# A minibinder against the helical face of a hemerythrin-like protein

The binder covered a mostly helical surface on a hemerythrin-like domain-containing protein from Bacteroidota. Leucines and aromatic rings lay among lysines and arginines there, with the target's N-terminal loop alongside. All binding outcomes here were predicted from models of the two proteins in complex, and neither structures nor outcomes were measured.

Target sequence, possibly one domain of the protein: METKPLKRHPALQPLSKEHHFALLLCWKFRRGLERQIDPERIGRYVKEMWTHQLEPHFAIEEEYVFAILEEDHKLVQEAIGQHRSLKRLILQDSFTEKSLNRIEETLEAHIRLEERQLFPLVQKAASKEQLERIQVKHDHPIAELPWEDEFWKT

Starting binder, 64 residues: LRFFEELGVSDEAVEIIRTLIYDAYGLDDADEELMEDFFKAFLAKGGSKKPTPDSLQNFYYEDL

Computed backbone of the complex, before any changes:
């Protein structure tokens, strides 16, 4: 490889690993929609991902990661807005192809904003103590959520 | 992505590799050559031809 990849600080690596699982979730949404899978089957999966992975992930970011930057930072405000939109979209009573597409597009854009823009700024701004706190507060396993209804597979 | 298909790499594993390359290099579109080089390096370090998403991420963060 002639180019050098961006090196993520070890304190942020657990969150970045969860970002890649979230992007995999987006891909699973696209596969399910392409295969015309019942939106409610896809919706059940995203609600479980919300409860077990996305909501805890967003909570850590808002309390410990975004707080490292200024409260009125434009990217922080945008990321928090995306967290609120995703919560609203995911916690609705029912799902359609349109609502699932909106969730997928919003989640992908959100992850890209954090990985490409926010996390590099956080890495530069954070004190050693702030980074250590993030590591301590991320106390849940970094693993893909097991799911028996593998609707994205052929 | 003939390279991955001929090796029998799952679509999920290919997608994880794509996400790592996108984020690592800031690319808008997947660079197939970078993805192939990444996986060749993974295999050279003893990685499985049937990798899990976790194993690919661990290689990326720990060995690169």
């Amino acid at each position: 490889m002639e180019t050098k990849p961006l090196k993520r600080h070890p304190a942020l690596q657990p969150l970045s690993k969860e970002h890649h699982f979230a992007l995999l979730l987006c891909w699973k949404f696209r596969r399910g929609l392409e295969r015309q899978i019942d939106p409610e089957r896809i919706g059940r999966y995203v609600k479980e991902m919300w409860t077990h992975q996305l909501e805890p992930h967003f909570a850590i970011e808002e309390e410990y990661v975004f707080a490292i930057l200024e409260e009125d930072h434009k990217l922080v405000q945008e990321a928090i807005g995306q967290h609120r939109s995703l919560k609203r979209l995911i916690l609705q009573d029912s799902f359609t192809e349109k609502s699932l597409n909106r969730i997928e597009e919003t989640l992908e854009a959100h992850i890209r904003l954090e990985e490409r823009q926010l996390f590099p700024l956080v890495q530069k701004a954070a004190s050693k103590e702030q980074l250590e706190r993030i590591q301590v507060k991320h106390d849940h396993p970094i693993a893909e959520l097991p799911w028996e209804d593998e609707f994205w597979k052929t | 992505l003939r390279f991955f298909e001929e090796l029998g790499v799952s679509d999920e594993a290919v997608e994880i590799i794509r996400t790592l390359i996108y984020d690592a290099y800031g690319l808008d579109d997947a660079d197939e050559e970078l993805m192939e080089d990444f996986f060749k390096a993974f295999l050279a370090k003893g990685g499985s031809k049937k990798p899990t998403p976790d194993s690919l991420q661990n290689f990326y963060y720990e060995d690169l």

The binder's helix 2 ran from target W27 and R31 past H20 to the N-terminal loop, while its helix 4 lay against target K17 and F21. Each variant was made from, and compared with, the best design up to that point, called the reference.

## Helices 2 and 4

The first variant combined E12K and P53T and ranked far lower than the start. In helix 2, binder E12 had rested against target W27 and hydrogen-bonded to W152; in helix 4, binder P53 had met target F21. The variant could not be placed reliably. A lysine may suit this basic surface poorly, but neither substitution was tested alone.

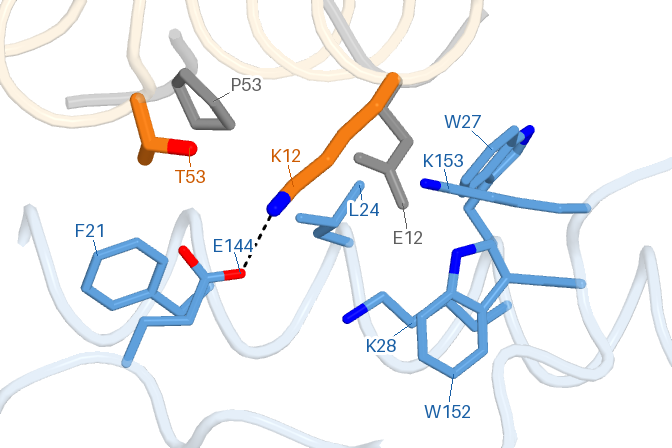
E12K and P53T near target F21, W27 and W152, with old side chains gray, new ones orange and target residues blue. Dashes in these pictures mark polar contacts in a single prediction; the text goes by what most predictions agree on, which may be fewer bonds.

With D23E and Y61E, predicted affinity was lower. Binder D23 had formed a salt bridge with target R112, and binder Y61 had lain along target Q13, S16 and K17 while hydrogen-bonding to H20. Removing that broad aromatic contact was a plausible cost, although the variant's position was too uncertain to show it.

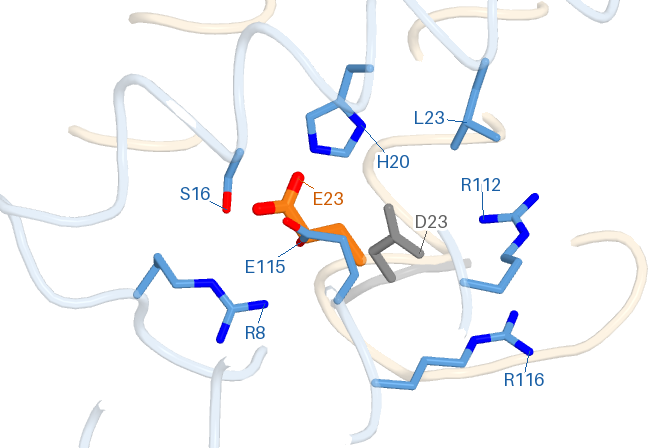
D23E near target H20, R112, E115 and R116, with the variant laid onto the earlier design's pose.

Pairing L20F with Q57S weakened the modelled interaction. Binder L20 had touched target H20, and binder Q57 had hydrogen-bonded to the backbone of target K17. Phenylalanine may have been too bulky or serine too short; no dependable model emerged to separate these readings.

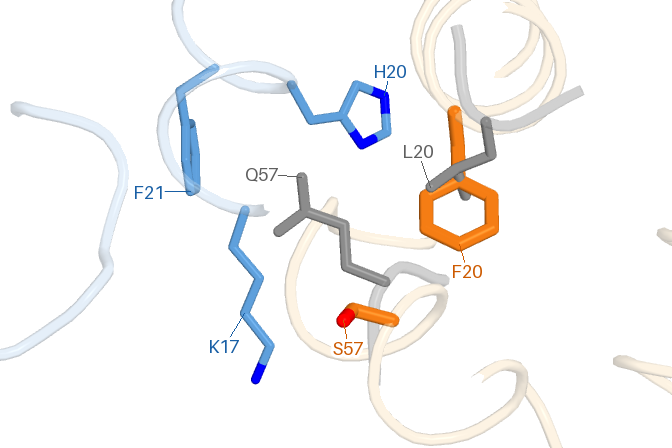
L20F and Q57S beside target K17, H20 and F21.

E12D together with Y60K gave a predicted loss. Aspartate kept the charge of binder E12 but had less reach toward target W152, while lysine replaced a helix 4 ring that had only grazed target P5 and L6. The new contacts could not be trusted, so the cause stayed open.

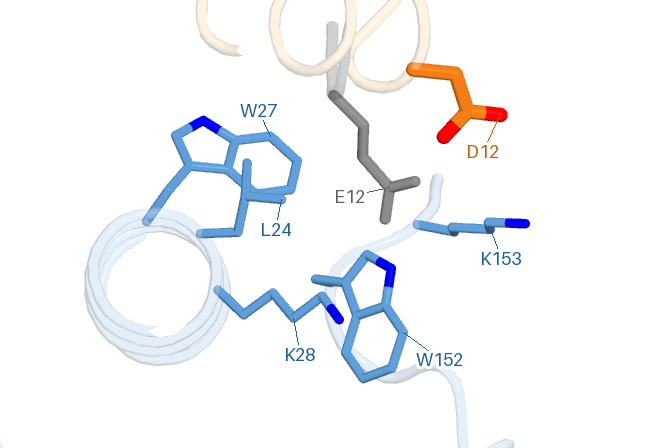
E12D among target L24, W27, K28 and W152.

When L20F was joined by Y25L, the design ranked far lower. Binder Y25 had spread across target M1, T3, K4 and P5, a stretch that leucine would probably cover less well. The drop exceeded that of the other L20F variant, which suggested a role for the tyrosine, though the binding geometry was again unresolved.

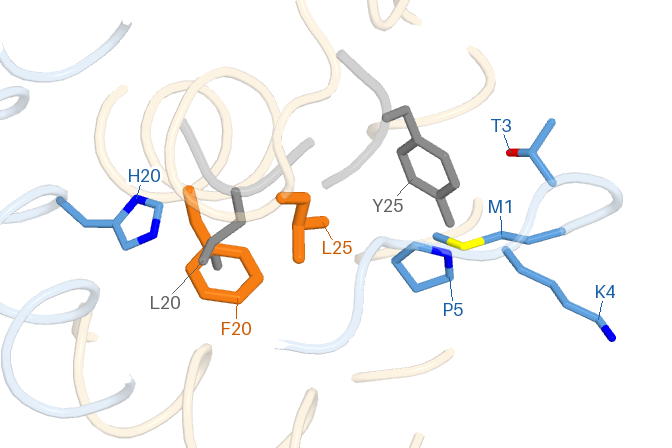
Y25L and L20F near target T3, K4, P5 and H20, with the variant overlaid on the earlier design's pose.

## The tryptophan patch and the binder's C-terminus

E15Q alone left predicted affinity about the same. In helix 2, binder E15 had contacted target L24 and W27 and formed a salt bridge with R30; glutamine retained only W27. The bridge from binder D23 to target R112 also disappeared, while binder Q57 gained contact with target H20. The charge at position 15 seemed dispensable here, and the start remained the reference.

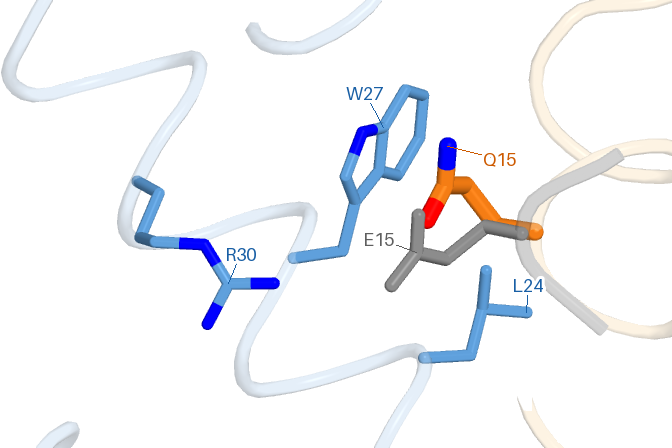
E15Q beside target L24, W27 and R30.

L64Y, at the binder's C-terminus, produced a large predicted gain. Leucine had only brushed target K7, whereas tyrosine settled against target P5. Aromatic rings pair well with the ring of proline, which may explain the benefit. Elsewhere, binder T19 gained packing against target H20, and binder D23 formed a salt bridge with target R116. This variant became the reference.

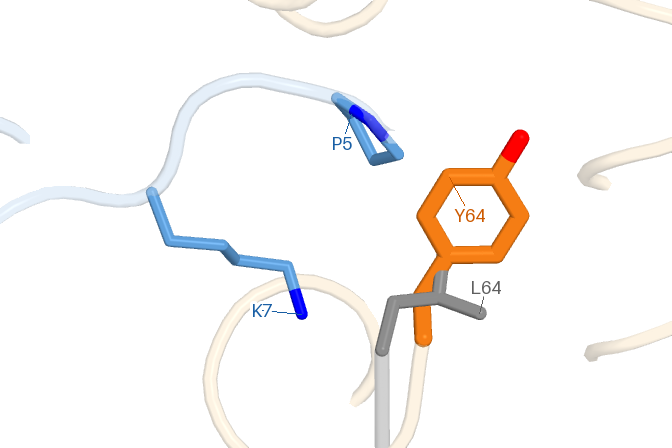
L64Y next to target P5 and K7.

On that background, E15N made the modelled interaction much weaker. Asparagine kept target W27 but lost L24 and R30, and binder D11 lost its salt bridge with target R31. Glutamine had given up the same local contacts without penalty on the earlier background, so those alone did not explain the result. The shorter side chain or the disturbance at D11 may have mattered.

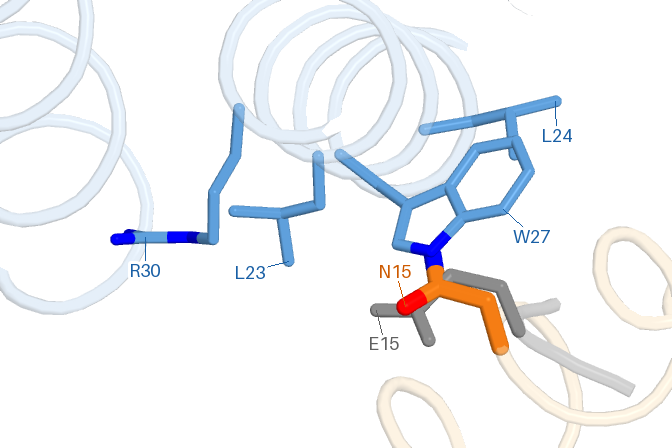
E15N facing target L23, L24, W27 and R30.

## The central leucines and the neighbouring arginines

The variant carrying T19I and D23E ranked higher. Binder T19 had hydrogen-bonded to target H20; isoleucine gave up that bond but extended its nonpolar contact from target H20 and L23 to L24. The longer glutamate at binder position 23 reached target R112 as well as R116. Either change could have helped, and together they outweighed losing the bridge from binder E15 to target R30. Both were carried forward.

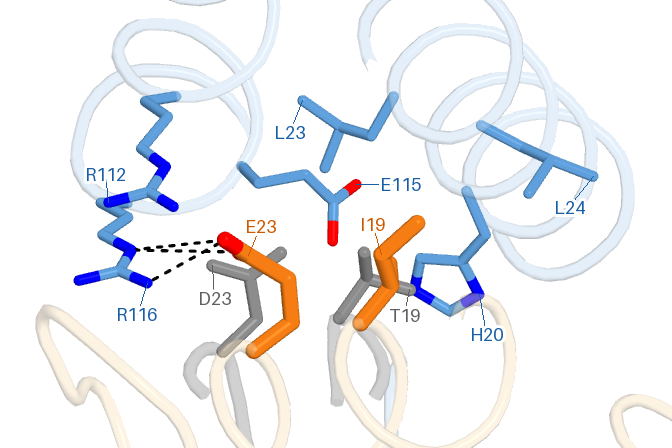
T19I and D23E against target H20, L23, L24, R112 and R116.

A24G with Q57L left the ranking essentially unchanged. Glycine preserved the backbone hydrogen bond to target L6 but lost alanine's contact with P5. Leucine gave up the hydrogen bond to target K17 while lying against K17 and F21. These and other shifts may have cancelled out, and neither substitution was kept.

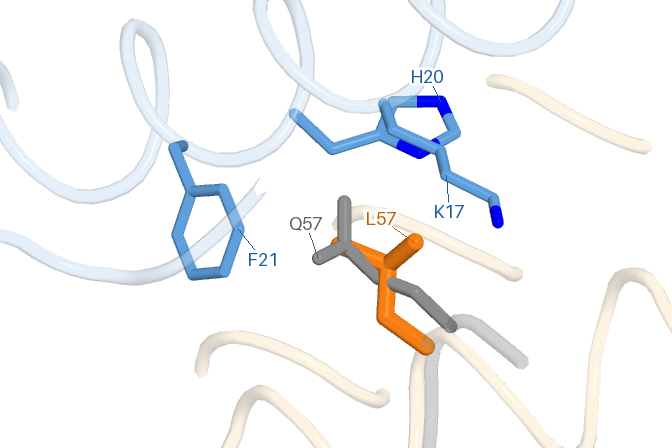
Q57L beside target K17, H20 and F21.

Predicted affinity was lower with A24I. Like alanine, isoleucine touched target P5 and kept the backbone bond to L6, so the local contacts offered no explanation. Binder I16 moved its contact from target H20 to L24, and binder E12 left target L24, hinting that the branched side chain nudged helix 2.

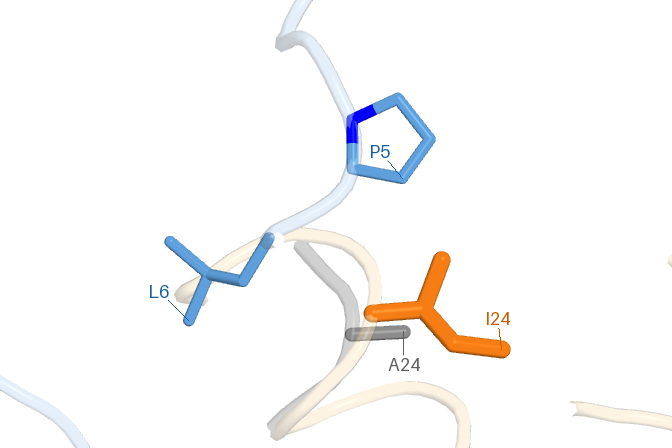
A24I next to target P5 and L6.

Substituting I19V and E23Q together brought a predicted loss. The smaller valine still met target H20 and L23 but no longer reached L24. Glutamine exchanged the salt bridges with target R112 and R116 for hydrogen bonds to E115 and, through backbone, R116. Reduced nonpolar coverage and lost charge pairing were both plausible causes.

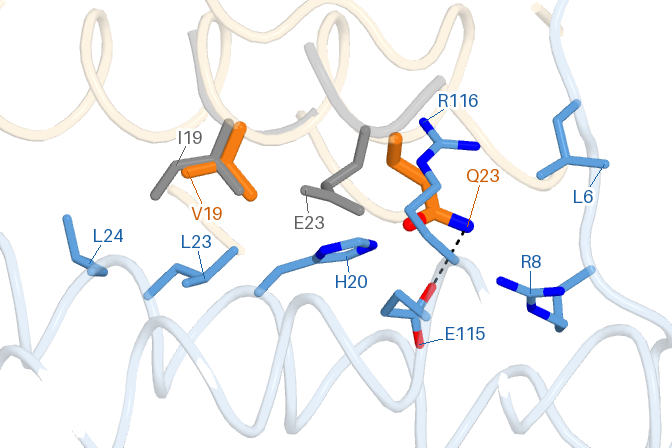
I19V and E23Q among target H20, L23, L24, E115 and R116.

With Y22E and D54Q, the modelled interaction got stronger. Binder Y22 had leaned on target R112 and hydrogen-bonded to it; glutamate formed a salt bridge instead. In helix 4, D54 had lacked a consistent partner, and glutamine only skimmed target F21 and E144. The new charge pair was the more visible explanation, but removing an acid near target E144 might also have helped, as might the restored bridge from binder E15 to target R30. Both substitutions entered the reference.

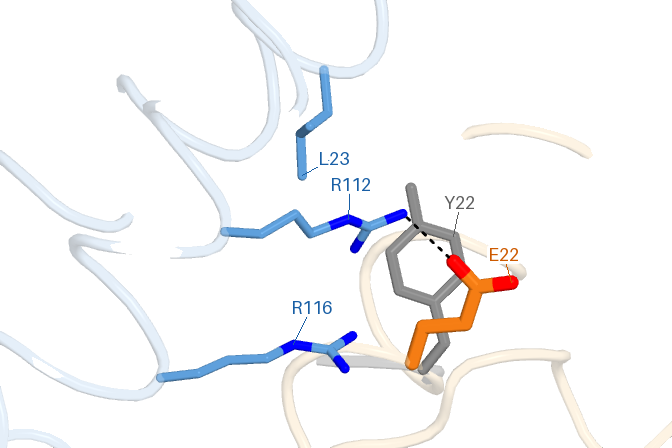
Y22E near target L23, R112 and R116.

## Along helix 2 and into the adjoining loop

D11Y ranked lower than this reference. Near the start of helix 2, aspartate had touched target W27 and formed a salt bridge with R31. Tyrosine retained only the tryptophan contact, suggesting that an added ring could not replace the charge pair.

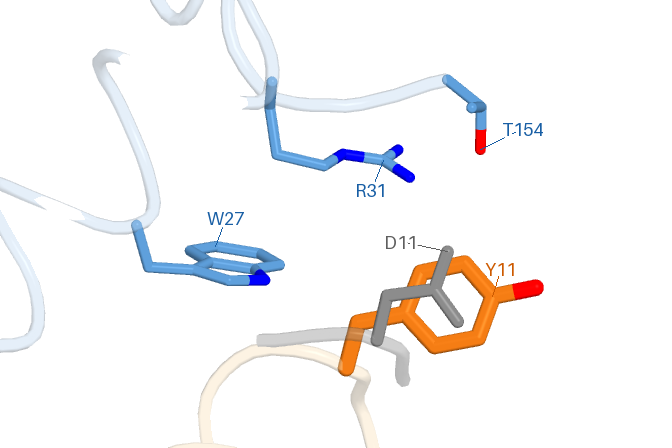
D11Y beside target W27 and R31.

Combining E12Q with Y25Q lowered predicted affinity. Binder Q12 preserved the contacts with target L24, W27 and W152 but lost glutamate's salt bridge to K28. Binder Q25 found no lasting partner where tyrosine had covered target T3, K4 and P5. Binder E23 also parted from target R112, so the cost could have arisen at either end of the helix.

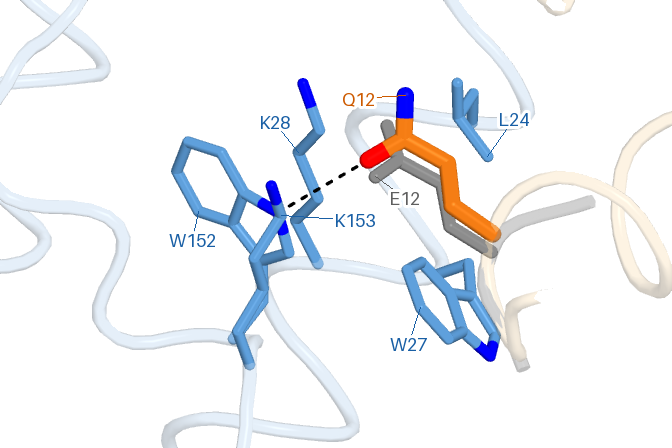
E12Q among target L24, W27, K28 and W152.

G26L, in the loop after helix 2, made no appreciable difference to the ranking. Glycine had been at the margin of target R116, and leucine made only glancing contact with R116 and L6. The added side chain apparently found little to bury itself against, and it was not retained.

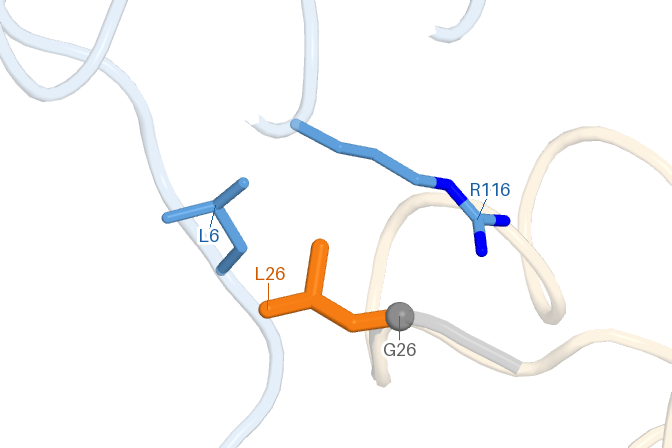
G26L near target L6 and R116.

D11W and I19S together caused a large predicted loss. Tryptophan, like tyrosine before it, kept target W27 and lost R31. Serine hydrogen-bonded to target H20 and still touched L23, but gave up isoleucine's packing against H20 and L24. Binder E12 also lost target W27 and K28. A small polar residue probably served the leucine patch poorly, though its share of the loss was not isolated.

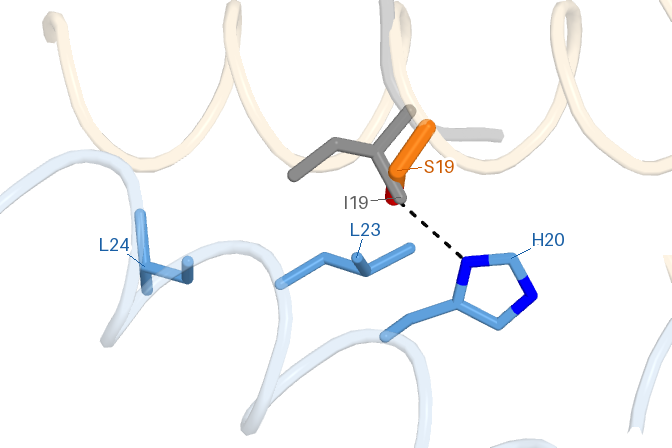
I19S facing target H20, L23 and L24.

For E15Y with A24W, the modelled interaction was weaker. Tyrosine stayed against target L24 and W27, with a hydrogen bond to R30 replacing the salt bridge. Tryptophan reached target P5 and K7, but the backbone bond to L6 disappeared, and binder I19 lost target L24. Along with A24I, this suggested limited room at binder position 24, although E15Y may have contributed.

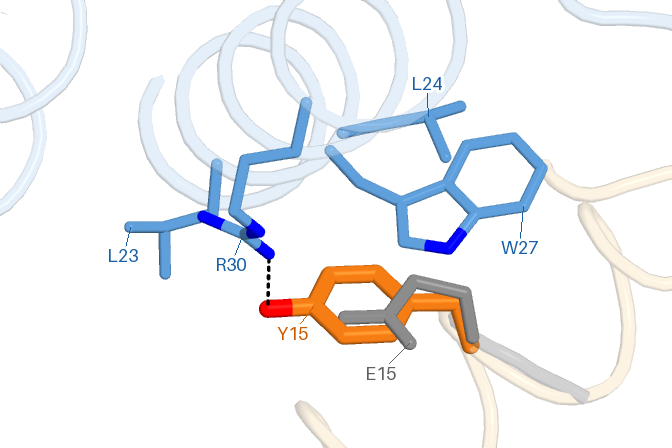
E15Y beside target L23, L24, W27 and R30.

## The interface as a whole

The best design overall carried T19I, Y22E, D23E, D54Q and L64Y. It ranked far higher than the start, and its interface was modelled with confidence.

Final binder: LRFFEELGVSDEAVEIIRILIEEAYGLDDADEELMEDFFKAFLAKGGSKKPTPQSLQNFYYEDY

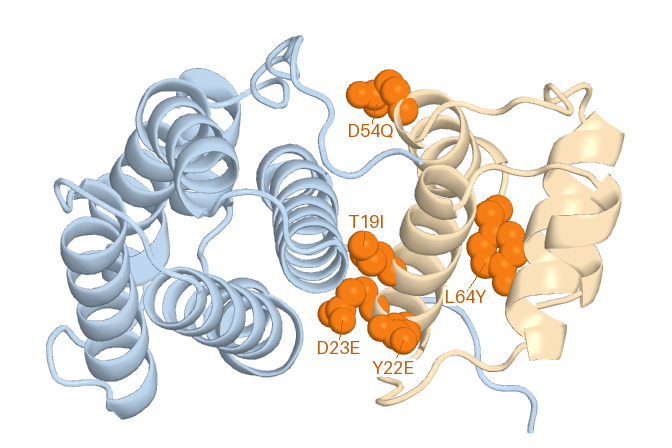
The whole final complex, with the target pale blue, the binder pale orange and side chains that differ from the start as orange spheres.

The predictions favored a nonpolar centre flanked by acids. Binder I16, I19 and L20 covered the patch formed by target H20, L23 and L24, with isoleucine reaching more of it than the other residues tried at position 19. On one side, binder D11 and E12 paired with target R31 and K28; on the other, binder E22, E23 and D28 met the R112 and R116 region of the target. Binder position 15 accepted glutamate or, on the starting background, glutamine.

At the target's N-terminal loop, the models favored tyrosines at binder positions 25 and 64, with L64Y the only gain traced to a single substitution. They also preferred a small residue at position 24 that preserved the backbone bond to target L6. In helix 4, binder P53, Q57 and Y61 covered the surface around target K17 and F21, though these positions were varied only in paired substitutions.

The predictions argued against bulk at binder position 24, asparagine at 15 and aromatic replacements for D11. Less directly, since the evidence came from paired substitutions, they also disfavored shrinking I19, removing the rings of Y25 or Y61, and giving up the negative charge at positions 12 or 23.